Side-chain swaps in an antibody Fv against ribosomal protein S7

The starting design is an antibody Fv modelled against helices and adjoining loops of 30S ribosomal protein S7, with its heavy chain making most of the contacts. All structures and binding outcomes here are computer predictions, not measurements.

Target sequence: MNTVERLLNKLMRSEKWTGKKYSAYRVLREAFEIVAERTKQNPVQVLINAIENAAPREEVTRLKYGGIAVPKAVDVSPSRRVDVALRNIAIGATNASFKSKKPIANCLADEIMNAAKNDAASFAVNKKEEIERIAASAR

Starting design: VH: QVQLQESGAGLVKPSETLSLTCGVAGGAIKYYHWSWIRQPPGKGLEWIGEIAYSGSTDYNPSLKSRVTISVDTSKSQFSLKLSSVTAADTAVYYCARGYFDIDLAEIMEYWGQGTLVTVSS VL: DIQMTQSPSILSASVGDRVTITCRASQSIGRDLAWYQQKPGKAPTLVIYDASTLGSGVPSRFSGTESGTEFTLTISSLQPDDFATYYCQQTYTDVLTFGQGTKLEIK

In silico complex, binder last:
């Protein structure tokens, strides 16, 4: 499943988007049009850059030692890194549009572009840094 | 890592305005929703209201005429004002950071420690 | 507004027990329900959101289910750390409401 299809699937999982596959597809297309126009780049390549910056490399899990669950920092698998990044990009767009006049497609485009620049304005980058900071403290 | 801390006067006289500030450390303000929740001593939780990242507010209808919630992103803080207080407003006041997870409903993932505000003459 | 009614108000149990706490909404709220745990003198912490999804770091012995307007929090094997007060919260409307709480006490 290519990266674009994975992002669409994450958008379609939101209850705000459930049963609105056509609307989610339209939002994604419009966001890519915005990204292409503003960056003058292939929007799929911009999304790939966004994923690279938003993908956590470590996270906390709970491991059992002698029947006691202990929080432990673990590496994140490559496939899960992409899934977490895409999920957080979609969450960032959804929350930015909540009770706002700003169209969801513009919110998604902004999130993708900010994450591609590794910008602290990106929800996904902030969440990735939060996840990795928590994992670092569990070492 | 993300820490919320309520501050403000712990004692407020009847008919005056209760004013609290929530400071945010170690986490982002952008994209989040900010809520105030209170708990009278020995009783349950009561949602006061929230402010969305967009600036849009929603308030508990029983308090709406007396409540103002605002956010100052430059100071990493948000505030609660509750006017015309009575003894019934005595409670522990909590602030919370929330957002919508993509799978669903609003999540209040981080809460402050709470601060007791007593309304008494 | 949507009323959330919890039962029981107080539940006594022993370590290792399976316990169930119920929350009923006054109208349909879909899956827009969260469960919070609160220990004395502490702020609430998230246990379950979206009726059945575990919060970050929450042990798998916690689970949530729904049937119509009735929502259930289950702890499969009670641990000492689980004795606390539990609140449900609906997030279906713009006006959020909590249940009145269920105190889970050691027997």
């Amino acid at each position: 499943m290519n990266t674009v299809e994975r992002l669409l699937n994450k958008l379609m999982r939101s209850e705000k988007w459930t049963g609105k596959k056509y609307s989610a597809y339209r939002v994604l297309r419009e966001a890519f049009e915005i990204v292409a126009e503003r960056t003058k780049q292939n929007p799929v390549q911009v999304l790939i850059n966004a994923i690279e910056n938003a993908a956590p490399r470590e996270e906390v899990t709970r491991l059992k030692y002698g029947g006691i669950a202990v929080p432990k920092a673990v590496d994140v698998s490559p496939s899960r890194r992409v899934d977490v990044a895409l999920r957080n990009i979609a969450i960032g767009a959804t929350n930015a549009s909540f009770k706002s006049k700003k169209p969801i497609a513009n919110c998604l485009a902004d999130e993708i572009m900010n994450a591609a620049k590794n910008d602290a304005a990106s929800f996904a980058v902030n969440k990735k840094e939060e996840i990795e900071r928590i994992a670092a403290s569990a070492r | 890592q993300v820490q919320l801390q309520e501050s403000g006067a712990g004692l407020v006289k009847p008919s005056e305005t209760l004013s609290l500030t929530c400071g945010v450390a170690g986490g982002a303000i952008k994209y989040y929703h900010w809520s105030w929740i209170r708990q009278p001593p020995g009783k349950g939780l009561e949602w006061i209201g929230e402010i969305a990242y967009s600036g849009s507010t929603d308030y508990n209808p029983s308090l709406k005429s007396r409540v103002t919630i605002s956010v100052d992103t430059s100071k990493s803080q948000f505030s609660l004002k509750l006017s015309s207080v009575t003894a019934a407003d005595t409670a522990v006041y909590y602030c919370a950071r929330g957002y919508f997870d993509i799978d669903l409903a609003e999540i209040m993932e981080y809460w402050g420690q709470g601060t007791l505000v007593t309304v008494s003459s | 507004d949507i009323q959330m009614t919890q039962s029981p108000s107080i539940l006594s149990a022993s370590v290792g027990d399976r316990v169930t706490i119920t929350c009923r909404a006054s109208q349909s709220i879909g899956r827009d329900l969260a469960w919070y745990q609160q220990k004395p003198g502490k702020a609430p912490t998230l246990v379950i959101y979206d009726a059945s999804t575990l919060g970050s770091g929450v042990p798998s012995r916690f689970s949530g289910t729904e049937s119509g307007t009735e929502f259930t929090l289950t702890i499969s094997s009670l641990q000492p750390d689980d004795f606390a007060t539990y609140y449900c919260q609906q997030t279906y409307t713009d006006v959020l409401t909590f249940g009145q709480g269920t105190k889970l006490e050691i027997k």

Numbering runs sequentially along each chain, not by an antibody scheme. Heavy CDR-H1 lies over target Phe123, CDR-H2 faces the loop bearing target Phe98 and Lys99, and CDR-H3 reaches the helices carrying target Arg87, Ile91 and Glu130. Each round is compared with the baseline, the best design so far.

Round 1 puts lysine in place of heavy Tyr99, in CDR-H3, and is predicted to weaken binding severely. The tyrosine rests against target Ile91 and Phe123, while the lysine variant cannot be placed reliably. A flexible, charged side chain probably suits this nonpolar patch poorly.

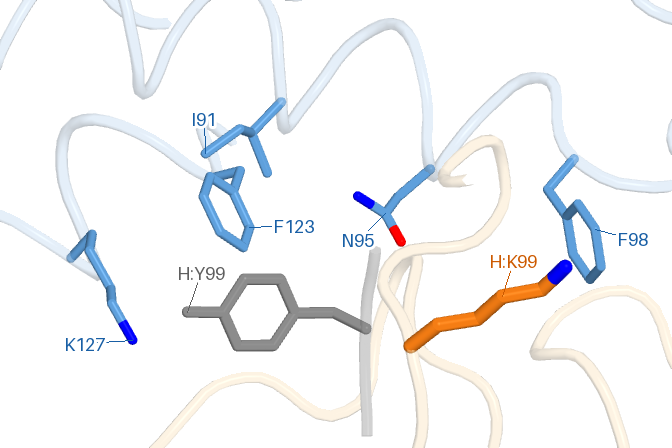
Lysine (orange) in place of heavy Tyr99 (gray), laid onto the earlier design's pose, with target Ile91, Phe123 and Lys127 in blue. Dashes in these pictures mark polar contacts in a single prediction; the discussion ignores those that don't recur across predictions.

Round 2 tries histidine in place of heavy Tyr99, and the predicted effect is negative. Its binding geometry is also uncertain, but a smaller, more polar ring may cover target Ile91 and Phe123 less well. Tyrosine stays.

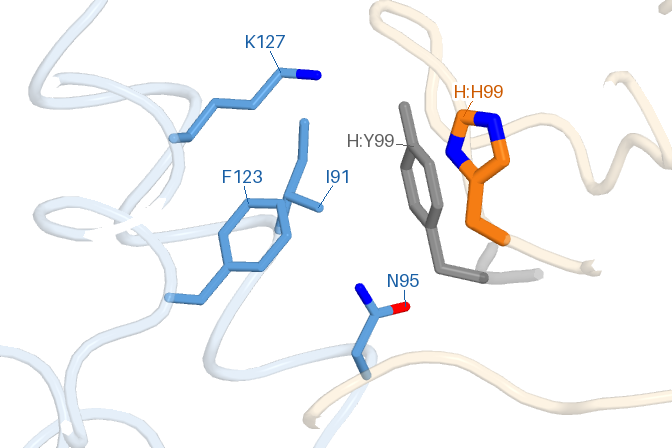
Histidine in place of heavy Tyr99, with target Ile91, Asn95 and Phe123.

In round 3, tryptophan in place of heavy Asp101, in CDR-H3, is predicted to destabilize the complex. The aspartate forms a salt bridge with target Arg87. No dependable structure emerges for the variant, so the cost could lie in the added bulk as well as the lost charge. The swap is dropped.

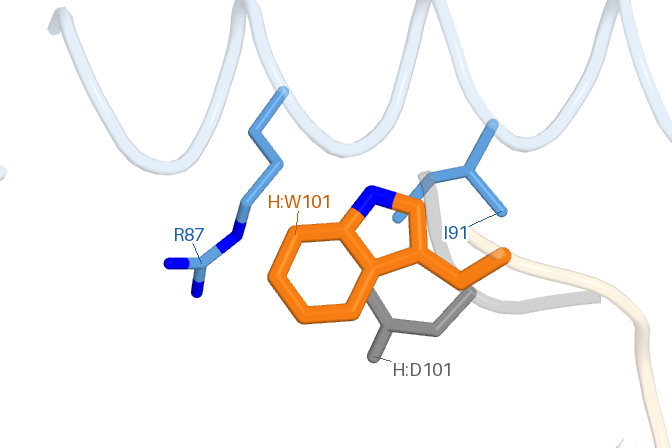
Tryptophan in place of heavy Asp101, with target Arg87 and Ile91.

Round 4 puts phenylalanine in place of heavy Tyr31, in CDR-H1, and is predicted to strengthen binding. Tyrosine touches target Ala96, Ser122 and Phe123 and hydrogen-bonds to the backbone of target Ala121. Phenylalanine gives up that bond and lies against target Ala121, Ser122, Phe123 and Asn126, perhaps settling better without a hydroxyl to accommodate. Among other shifts, light Asp32 gains a salt bridge to target Lys16. This becomes the baseline.

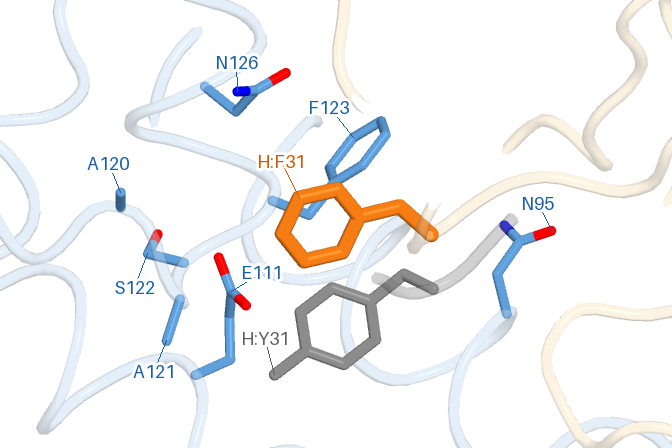
Phenylalanine in place of heavy Tyr31, with target Ala121, Ser122, Phe123 and Asn126.

Round 5 combines valine in place of heavy Ala52, in CDR-H2, with threonine in place of heavy Arg97, in CDR-H3. The pair is predicted to be highly damaging. In the baseline, the alanine meets target Phe98 and the arginine pairs with target Glu130. The variant has no trustworthy placement, and crowding by valine cannot be separated from loss of the salt bridge. Neither swap is kept.

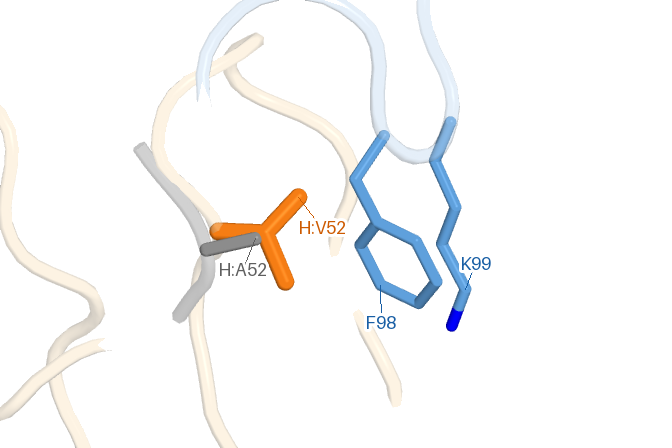
Valine in place of heavy Ala52, with target Phe98 and Lys99.

Round 6 puts isoleucine in place of heavy Phe100 and glycine in place of heavy Leu104, both in CDR-H3. Together they are predicted to stabilize the complex. Isoleucine preserves the backbone hydrogen bond to target Asn95 and the contact with target Phe98. Glycine trades leucine's packing against target Lys16 and Trp17 for a backbone hydrogen bond to that lysine, and heavy His33 gains a hydrogen bond to target Asn95. The loop may sit more comfortably, though neither swap can be credited alone. Both join the baseline.

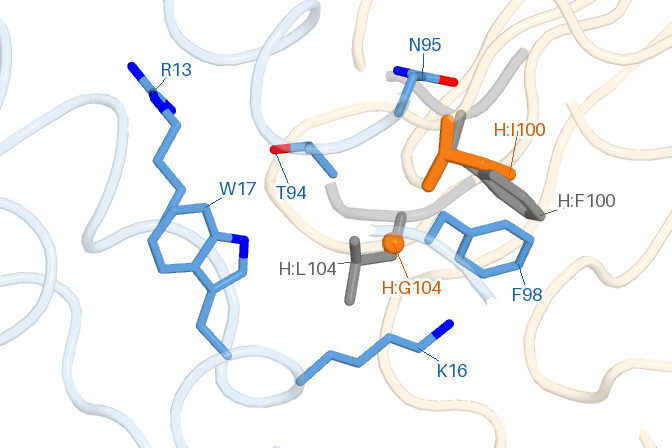
Isoleucine in place of heavy Phe100 and glycine in place of heavy Leu104, with target Lys16, Trp17, Asn95 and Phe98.

Leucine in place of heavy Phe31, in round 7, is predicted to weaken binding. It still reaches target Ser122, Phe123 and Asn126 but loses target Ala121. A broad, flat ring seems to match this surface better than a branched chain, and phenylalanine remains.

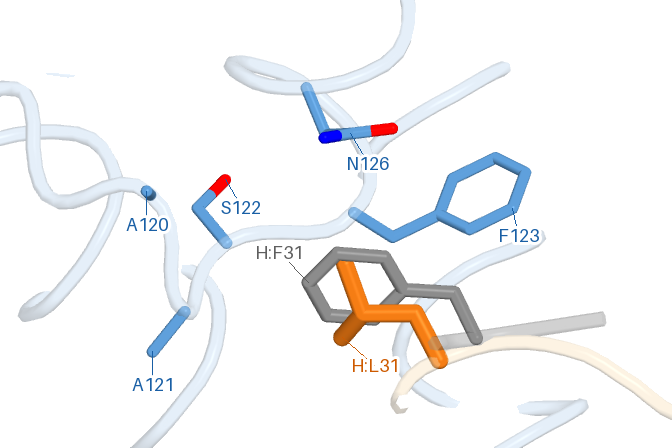
Leucine in place of heavy Phe31, with target Ala121, Ser122, Phe123 and Asn126.

Round 8 puts tyrosine in place of heavy Gly104 and is predicted to be tolerated, with little net change. The backbone hydrogen bond to target Lys16 persists, and the ring adds packing against target Lys16, Trp17 and Thr94. There appears to be room for bulk here but no reward for it, so the baseline keeps glycine.

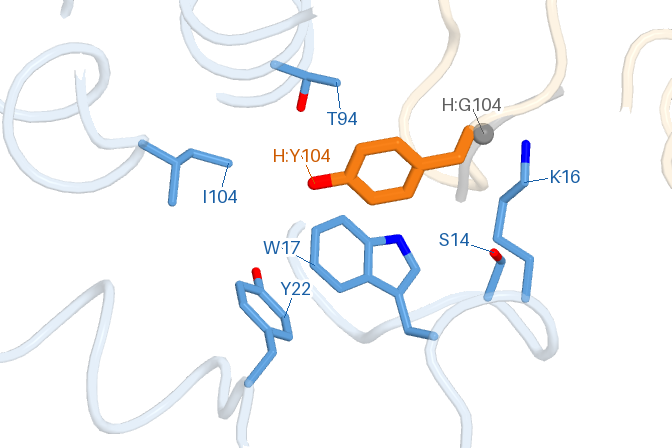
Tyrosine in place of heavy Gly104, with target Lys16, Trp17 and Thr94.

In round 9, proline in place of heavy Tyr53, in CDR-H2, is predicted to be advantageous. Contact moves from target Ala96 to target Asn95, while light Asp32 loses its salt bridge to target Lys16. These contacts hardly explain the gain, although proline may steady the loop by restricting its backbone. The swap is carried forward.

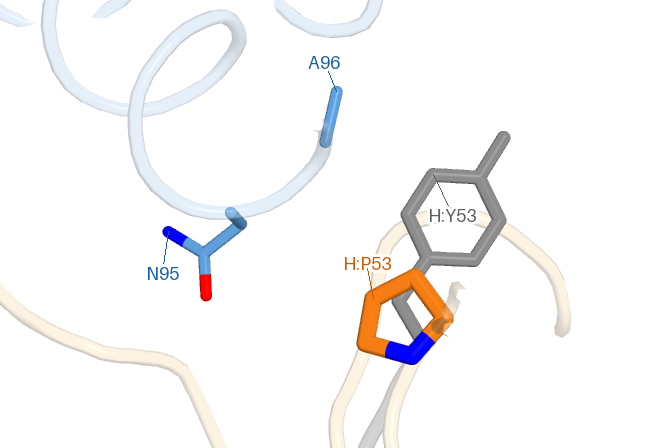
Proline in place of heavy Tyr53, with target Asn95 and Ala96.

Round 10 tries glutamate in place of heavy Asp101, and the predicted effect is neutral. Either acid forms the salt bridge with target Arg87, suggesting that the site accepts a little extra length. Aspartate is retained.

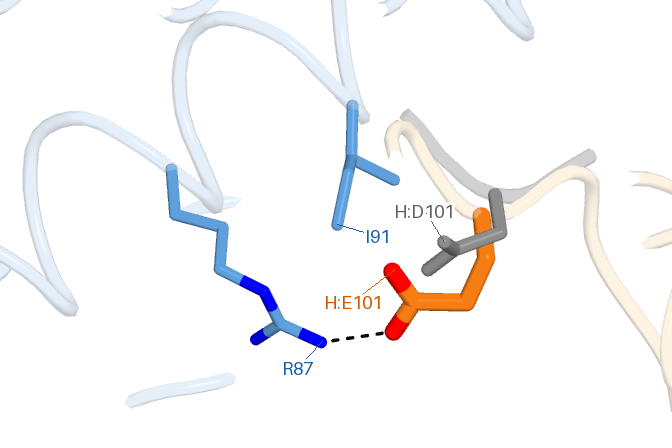
Glutamate in place of heavy Asp101, with target Arg87 and Ile91.

Threonine in place of heavy Tyr99, in round 11, is predicted to destabilize the complex. Whereas tyrosine leans on target Ile91, threonine only grazes that residue and target Asn95. Heavy Glu109 also loses its salt bridge to target Lys127. Threonine is probably too short to fill the ring's space and is set aside.

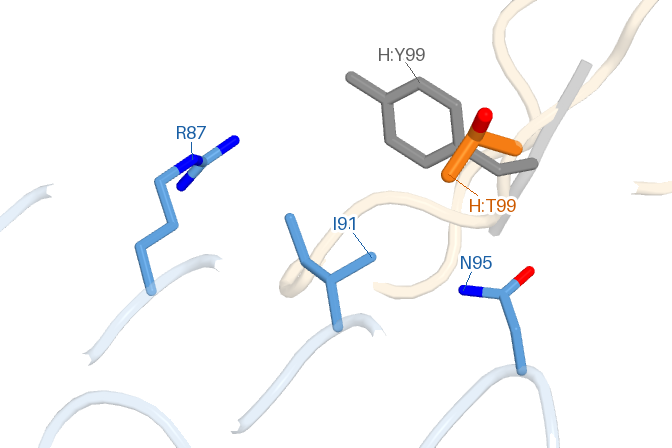
Threonine in place of heavy Tyr99, with target Arg87, Ile91 and Asn95.

Round 12 puts arginine in place of both heavy Lys30, in CDR-H1, and heavy Ser56, in CDR-H2. The predicted effect is strongly negative. Heavy Arg30 presses on target Ala121, which the lysine only brushes, and heavy Arg56 meets target Lys99 as the serine does. However, heavy Ala52 loses its packing on target Phe98, heavy Ser54 its hydrogen bond to that residue's backbone, and heavy Pro53 its contact with target Asn95. A large cation beside target Lys99 may dislodge CDR-H2, but neither swap is tested alone. The baseline stands.

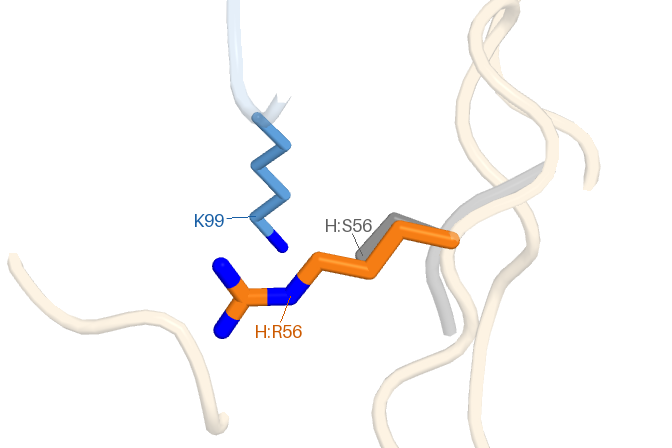
Arginine in place of heavy Ser56, with target Lys99.

In round 13, asparagine in place of heavy Arg97 is predicted to weaken binding greatly. Arginine forms a salt bridge with target Glu130 despite the like charge of target Lys127 nearby, whereas asparagine makes no lasting contact. The backbone hydrogen bond from heavy Gly26 to target Arg133 also disappears. Arginine's reach and charge appear to anchor this region, and it stays.

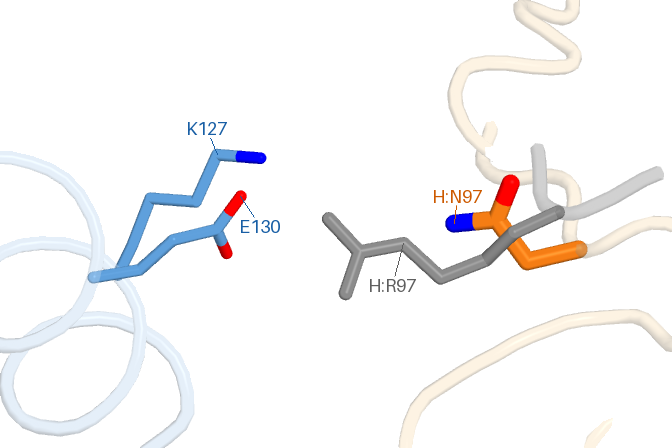
Asparagine in place of heavy Arg97, with target Lys127 and Glu130.

Round 14 puts glutamate in place of heavy Asp103, in CDR-H3, and is predicted to leave binding about the same. Aspartate skims target Arg13, Ser14 and Glu15, while the longer acid forms a salt bridge with that arginine. Heavy Asp101 meanwhile loses its bridge to target Arg87, so one ion pair replaces another. The swap is not adopted.

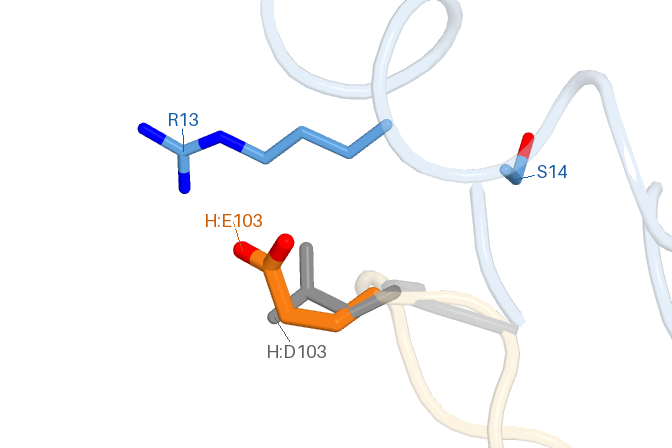
Glutamate in place of heavy Asp103, with target Arg13 and Ser14.

Round 15 pairs arginine in place of heavy Glu50, in CDR-H2, with asparagine in place of heavy Asp103. The combination is predicted to be tolerated, without clear gain. Arginine packs against target Phe98, which the glutamate scarcely reaches, but brings positive charge near target Lys99. Asparagine only brushes target Arg13, and the bridge from heavy Asp101 to target Arg87 is again lost. These effects may cancel or simply be small, and the baseline is unchanged.

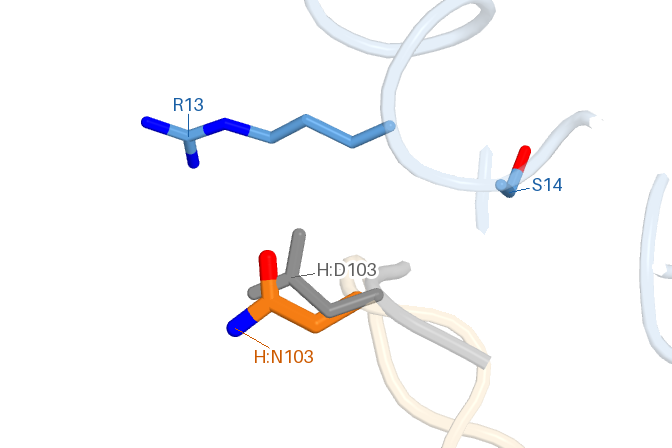
Asparagine in place of heavy Asp103, with target Arg13 and Ser14.

The best design overall comes from round 9. It carries heavy Phe31, Pro53, Ile100 and Gly104 and is predicted to bind far better than the start, through a confidently modelled interface.

Final design: VH: QVQLQESGAGLVKPSETLSLTCGVAGGAIKFYHWSWIRQPPGKGLEWIGEIAPSGSTDYNPSLKSRVTISVDTSKSQFSLKLSSVTAADTAVYYCARGYIDIDGAEIMEYWGQGTLVTVSS VL: DIQMTQSPSILSASVGDRVTITCRASQSIGRDLAWYQQKPGKAPTLVIYDASTLGSGVPSRFSGTESGTEFTLTISSLQPDDFATYYCQQTYTDVLTFGQGTKLEIK

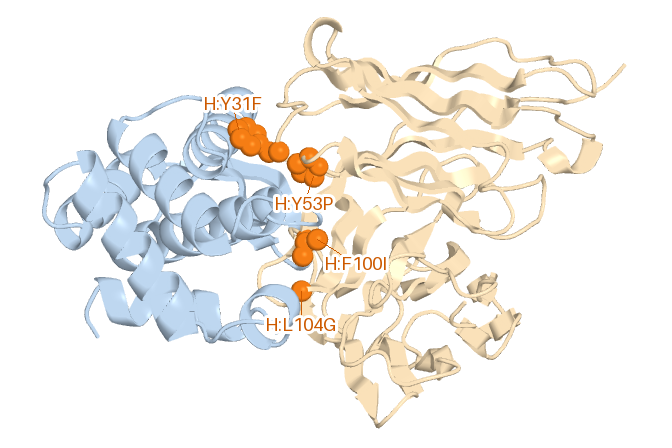
The whole final complex, with the target pale blue, the binder pale orange and side chains that differ from the start as orange spheres.

Against this target, the predictions favor aromatic packing beside a well-placed charge: phenylalanine at heavy 31 over target Phe123, tyrosine at heavy 99 against target Ile91, and arginine at heavy 97 reaching target Glu130. They also favor proline at heavy 53 and, as a pair, isoleucine at heavy 100 with glycine at heavy 104, where tyrosine serves about equally well. Either acid suits heavy 101, although its salt bridge can lapse without a net predicted cost.

The predictions disfavor lysine, histidine or threonine at heavy 99, leucine at heavy 31, tryptophan at heavy 101 and a short, neutral residue at heavy 97. More tentatively, since the evidence comes from paired swaps, they favor keeping heavy 52 and 56 small beside target Phe98 and Lys99.